The target is an ORF6C domain-containing protein from Haemophilus paraphrohaemolyticus.

Target sequence: QALHDYWFKGKAERTINPEQQQAIQEAVVKAHHRTGMSYAEIYRQLKSLFKVGKYDQLKPSQFEDAIGFLTTLGNSYAPIDRMDNLELTEQEWLDWQNFYYAVTRFSESVETLMHALRPFRSHQQSSVEFNLDVVQRYIRTTNPAVRKINDRINHTNRRPLAIGHYNESATSVAVFK

Starting minibinder: DDEIERLIEIVAKDVKELFKFAFRIESRFSRRSKKKGFSGFSGNARDFRILYSLLYRLMSSVYLLLEDFF

All structures and binding outcomes here come from computation, and none has been measured.

## Variant 1: I25V/G40A/F48H

The starting binder is the first template, the design each variant must beat. Its I25 (helix 1) and F48 (helix 2) both rest on target W96 and F99, I25 also meets D95, and loop residue G40 has no lasting contact. The predicted effect of I25V/G40A/F48H on engagement is about neutral. The pose shifts, but V25 and H48 keep the same partners, suggesting that this aromatic patch accepts some variation.

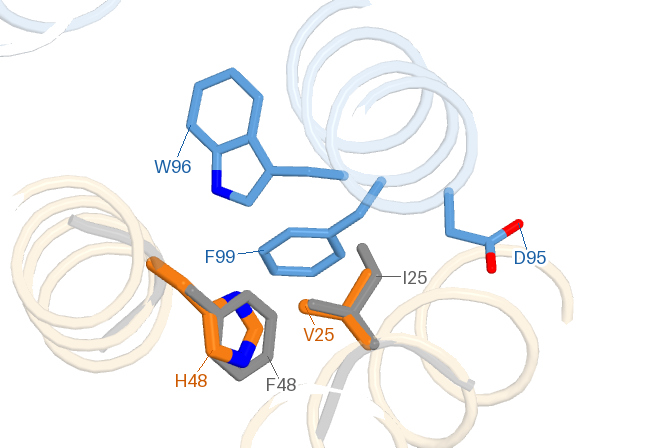
I25V and F48H beside target D95, W96 and F99, with old side chains gray, new ones orange and target residues blue. Dashes in these pictures mark polar contacts in a single prediction; some don't hold up in repeat predictions, and the text doesn't count them.

## Variant 2: R24K

Binder R24, in helix 1, only grazes target D95. For predicted binding, R24K is a wash. The lysine keeps the positive charge and forms a salt bridge with D95, but an exposed ion pair may gain little over contact with water.

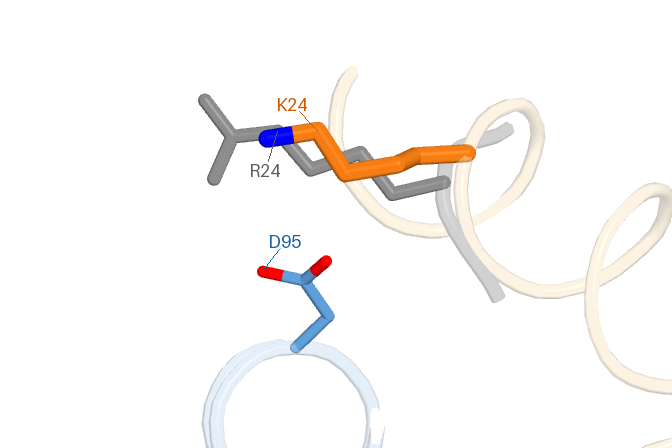
R24K beside target D95.

## Variant 3: L64H

Binder L64, late in helix 2, lies against target Q124. L64H is expected to make binding neither stronger nor weaker. Histidine still meets Q124 in a shifted pose, so this polar neighbor seems not to need a hydrophobic partner.

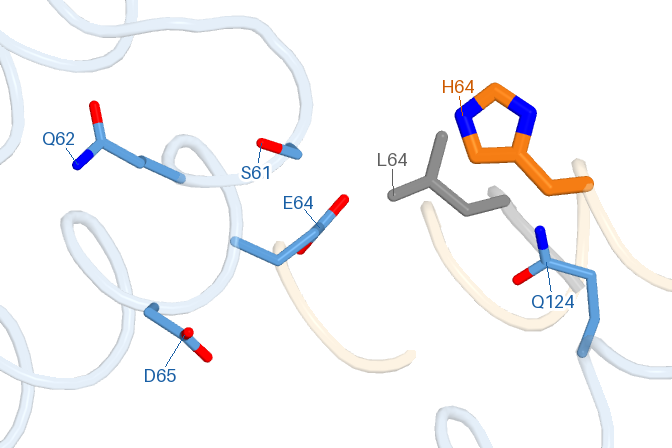
L64H with target Q124 and nearby Q62, E64 and D65.

## Variant 4: A22Q/L58A/S61D

Binder A22 touches target F99 from helix 1. On helix 2, L58 sits among target F106, N131, L132 and V135, while S61 meets S127 and V128 and hydrogen-bonds to N131. The A22Q/L58A/S61D variant's modelled grip is looser than the template's.

Q22 leaves F99, and A58 retains only N131. D61 adds a hydrogen bond to S127 but brings a charge close to V128. Lost hydrophobic packing at 58 is a plausible cause, though the edits cannot be separated.

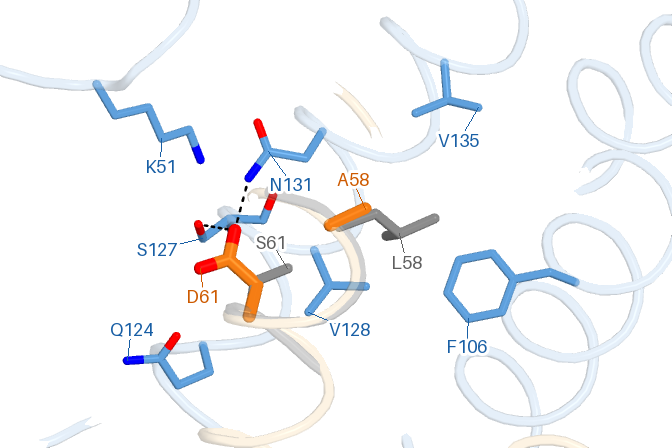
L58A and S61D with target F106, S127, V128, N131 and V135.

## Variant 5: R28N

Binder R28, in helix 1, leans on target E92 and forms a salt bridge with D95. Predicted engagement improves with R28N, which becomes the template. Asparagine keeps the E92 contact and gives up the bridge. The pose shifts, binder R31 pairs with E92, and V11 and D14 pick up target L113 and R105. A shorter side chain may let the helix settle more comfortably.

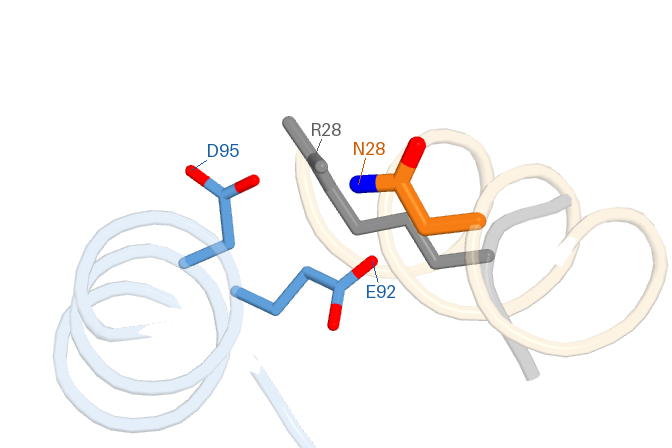
R28N beside target E92 and D95.

## Variant 6: N28K

The template's N28 rests against target E92. N28K is a setback for modelled binding. Lysine restores the salt bridge to D95, but leaves E92, and the binder's R31 and D14 lose their newly gained contacts. Both long, positive residues trail asparagine here, suggesting that fit matters more than charge pairing.

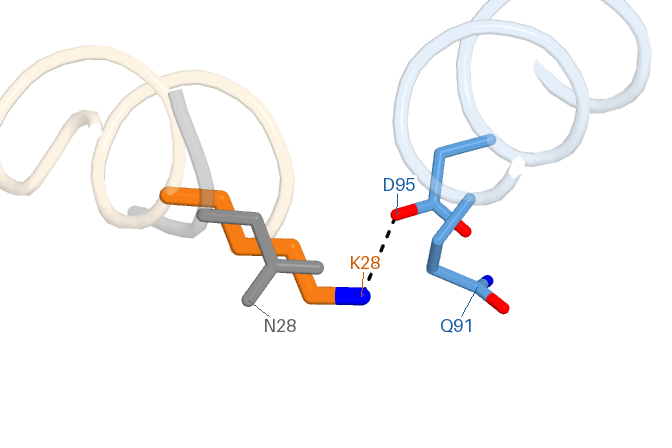
N28K beside target Q91 and D95.

## Variant 7: L51G

Binder L51, in helix 2, nestles among target F99, Y100 and Y138. L51G is predicted to weaken binding. Glycine makes only glancing contact with Y138. It presumably leaves a hollow among the aromatic rings, and its flexibility may also destabilize the helix.

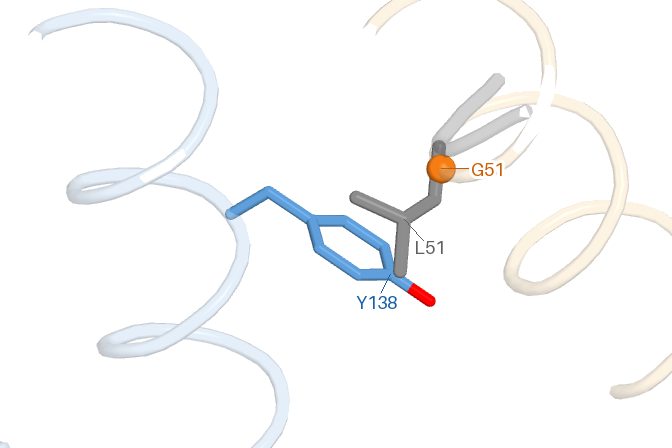
L51G beside target Y138.

## Variant 8: D47E

Binder D47, in helix 2, hydrogen-bonds to target Y138. The D47E variant is predicted to hold about as tightly as the template. Glutamate keeps the charge and a hydrogen bond to Y138, now involving backbone, so the extra length apparently matters little.

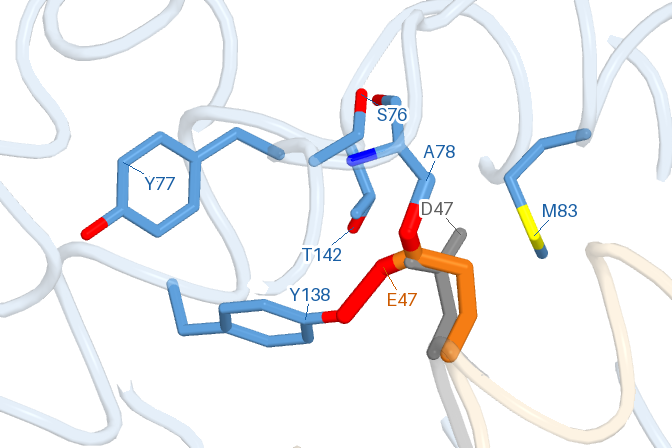
D47E with target Y138, T142, Y77 and M83.

## Variant 9: L65W

Binder L65, late in helix 2, fits against target L117, Q124 and V128. With L65W, computed engagement falls. Tryptophan keeps those partners and also reaches L113, M114 and Q125, but the pose moves. The ring may be too bulky to let the surrounding helices seat well, despite touching more of the target.

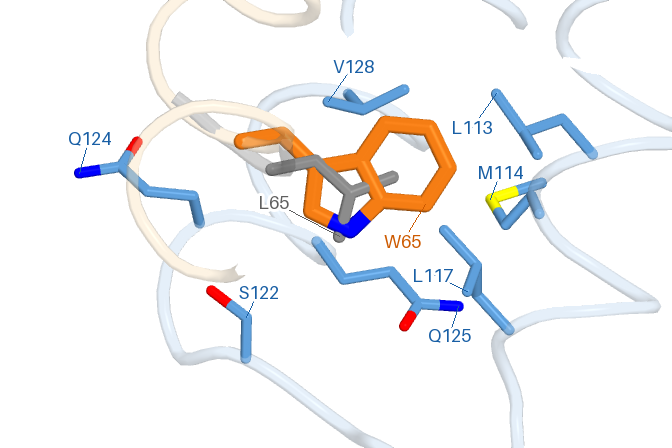
L65W among target L113, M114, L117, Q124, Q125 and V128.

## Variant 10: F69P

Binder F69, at the end of helix 2, contacts target L117 and F120. F69P leaves predicted binding about where it was. Proline keeps only L117. As the pose shifts, binder L51 gains target W96 while D14 loses its hydrogen bond to S109, so gains and losses may cancel. Proline is also usually less disruptive this near a chain end.

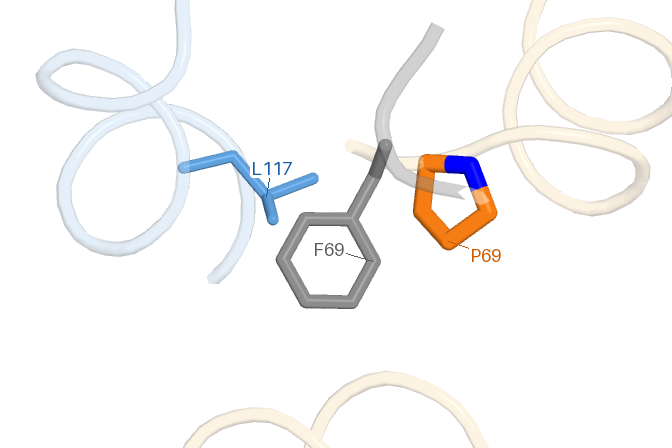
F69P beside target L117.

## Variant 11: F69V

The template still has F69 against target L117 and F120. F69V is expected to strengthen binding and is carried forward. Valine stays on F120, while the binder's neighboring F70 takes over L117. This sharing may suit the hydrophobic patch better. Small size alone is not the explanation, since proline brought no gain.

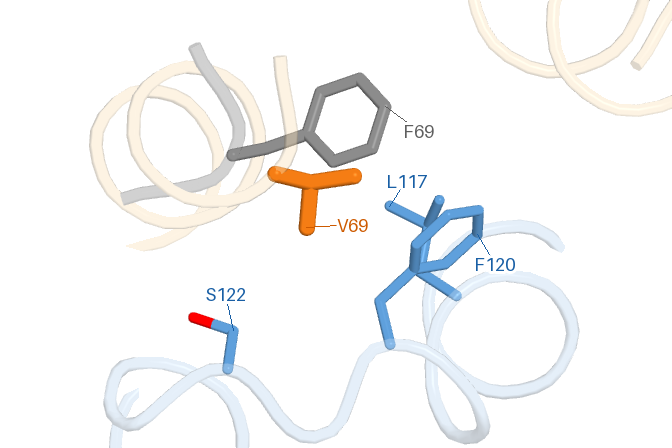
F69V with target L117, F120 and S122.

## Variant 12: L18A/I25V/R32K

Along helix 1, binder L18 touches target F99, A102, V103 and F106, and I25 touches D95, W96 and F99. R32 meets L88, hydrogen-bonds to the E87 backbone and forms a salt bridge with E92. The L18A/I25V/R32K variant has a tighter predicted grip and becomes the template.

A18 keeps only A102 and V103, V25 lets go of F99, and K32 preserves the arginine's interactions while also packing against E92. Binder F29, N44 and L54 gain target L88, W93 and V135, respectively. Slimmer side chains may help the helices seat, but no single edit can take the credit.

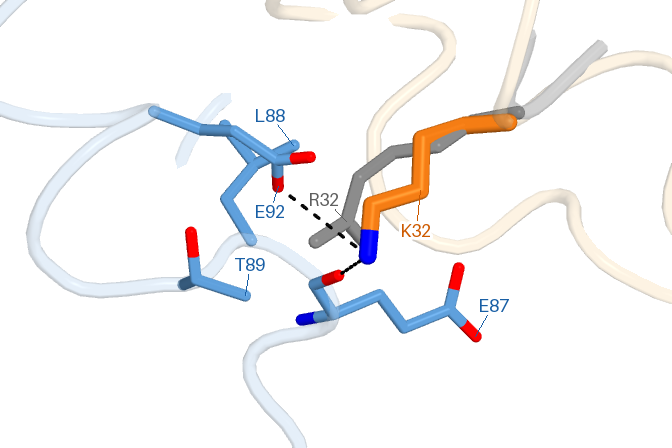
R32K with target E87, L88, T89 and E92.

## Variant 13: K32L/R46E/R57H

Binder K32 engages target E87, L88 and E92. In helix 2, R46 has no persistent partner, and R57 makes a backbone hydrogen bond with target N131. Modelled engagement with K32L/R46E/R57H is comparable to the template's. L32 keeps only L88, E46 remains free, and H57 retains the backbone bond. The polar links at 32 may be dispensable, although the other edits or a regained bridge from binder R24 to target D95 could mask a cost.

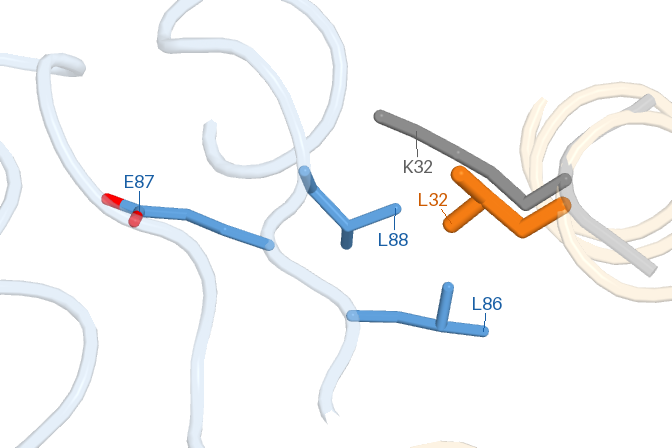
K32L beside target L86, E87 and L88.

## Variant 14: L54G

Binder L54, in helix 2, covers target V134, V135 and Y138. L54G makes little difference to computed binding. Glycine scarcely reaches V135 and Y138, while binder R24 and D47 gain target D95 and W96. The contacts do not readily explain why this deletion of a side chain is tolerated when the one at 51 is not.

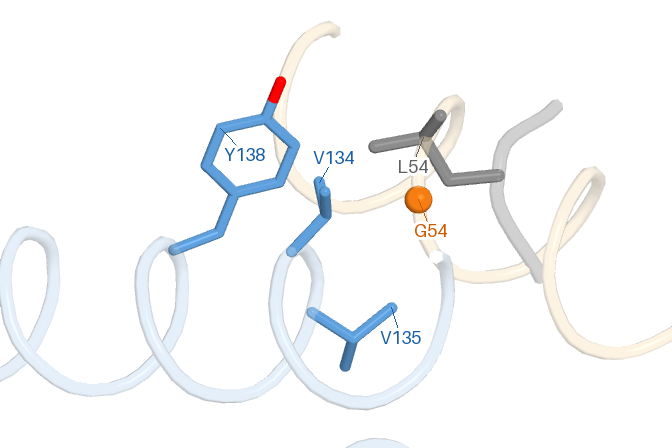
L54G beside target V134, V135 and Y138.

## Variant 15: F29M

Binder F29, in helix 1, rests on target L88. Binding is expected to be about the same with F29M. Methionine finds no stable partner, suggesting that the contact with this target loop contributes little.

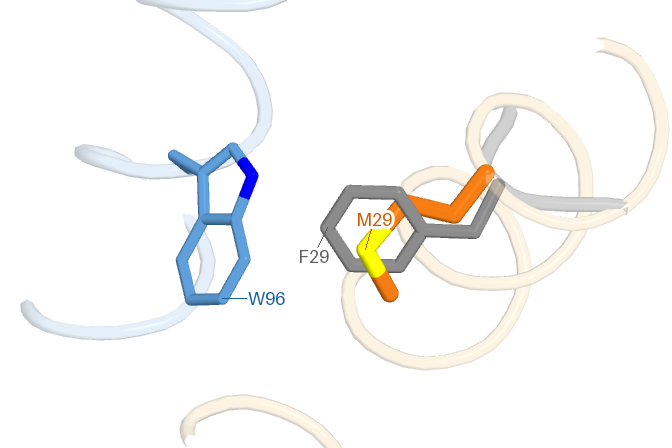
F29M near target W96.

## Variant 16: L7M/I10V/D14E

Early in helix 1, binder L7 meets target T112 and L113, I10 brushes S109, and D14 lies against R105 and F106 while hydrogen-bonding to S109. The L7M/I10V/D14E variant's computed grip is no tighter or looser. M7 extends to A116, and V10 and E14 keep their predecessors' partners. These conservative edits seem to preserve the local chemistry despite a shifted pose.

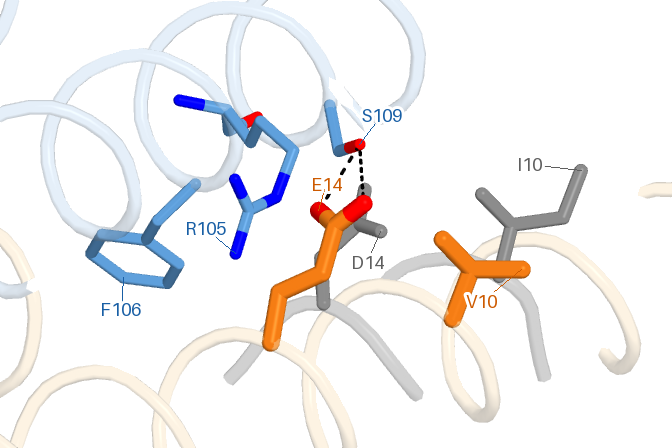
D14E and I10V with target R105, F106 and S109.

## What the target wants

The best design is variant 12, which carries L18A/I25V/R28N/R32K/F69V. It is predicted to bind far better than the starting design, with a confidently modelled interface.

Final sequence: DDEIERLIEIVAKDVKEAFKFAFRVESNFSRKSKKKGFSGFSGNARDFRILYSLLYRLMSSVYLLLEDVF

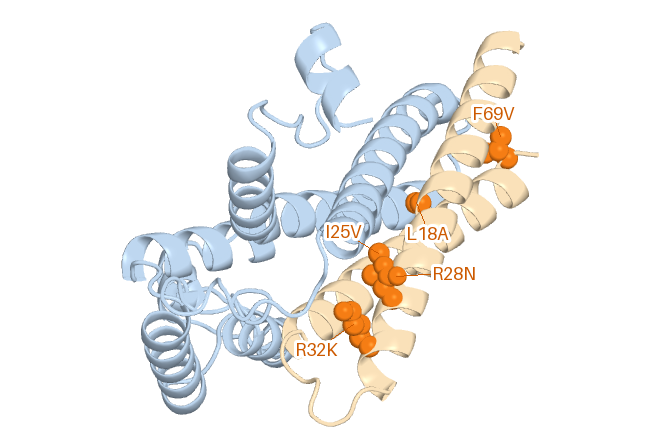
The final complex, with the target pale blue, the binder pale orange and the changed side chains as orange spheres.

The predictions favor two helices presenting hydrophobic side chains along the target's W96, F99, V103, F106, V110, L113 and L117. Binder L51 has the clearest support as an anchor, and L58 is probably another, though it was changed only alongside other residues. Binder I4, V11, F21, L55 and V62 also line this surface but were never varied.

Elsewhere, the models prefer modest size: leucine over tryptophan at binder position 65, valine at 69, short neutral asparagine at 28, and A18, V25 and K32 as a set. Binder D14, D47, S61 and D68 supply hydrogen bonds to target S109, Y138, N131 and S122, respectively, while positions 24, 29, 54 and 64 tolerate the replacements tried.

The predictions argue against stripping the side chain at 51, combining A22Q/L58A/S61D, crowding 65, or placing a long positive residue at 28. Extra contacts and salt bridges do not by themselves improve predicted binding.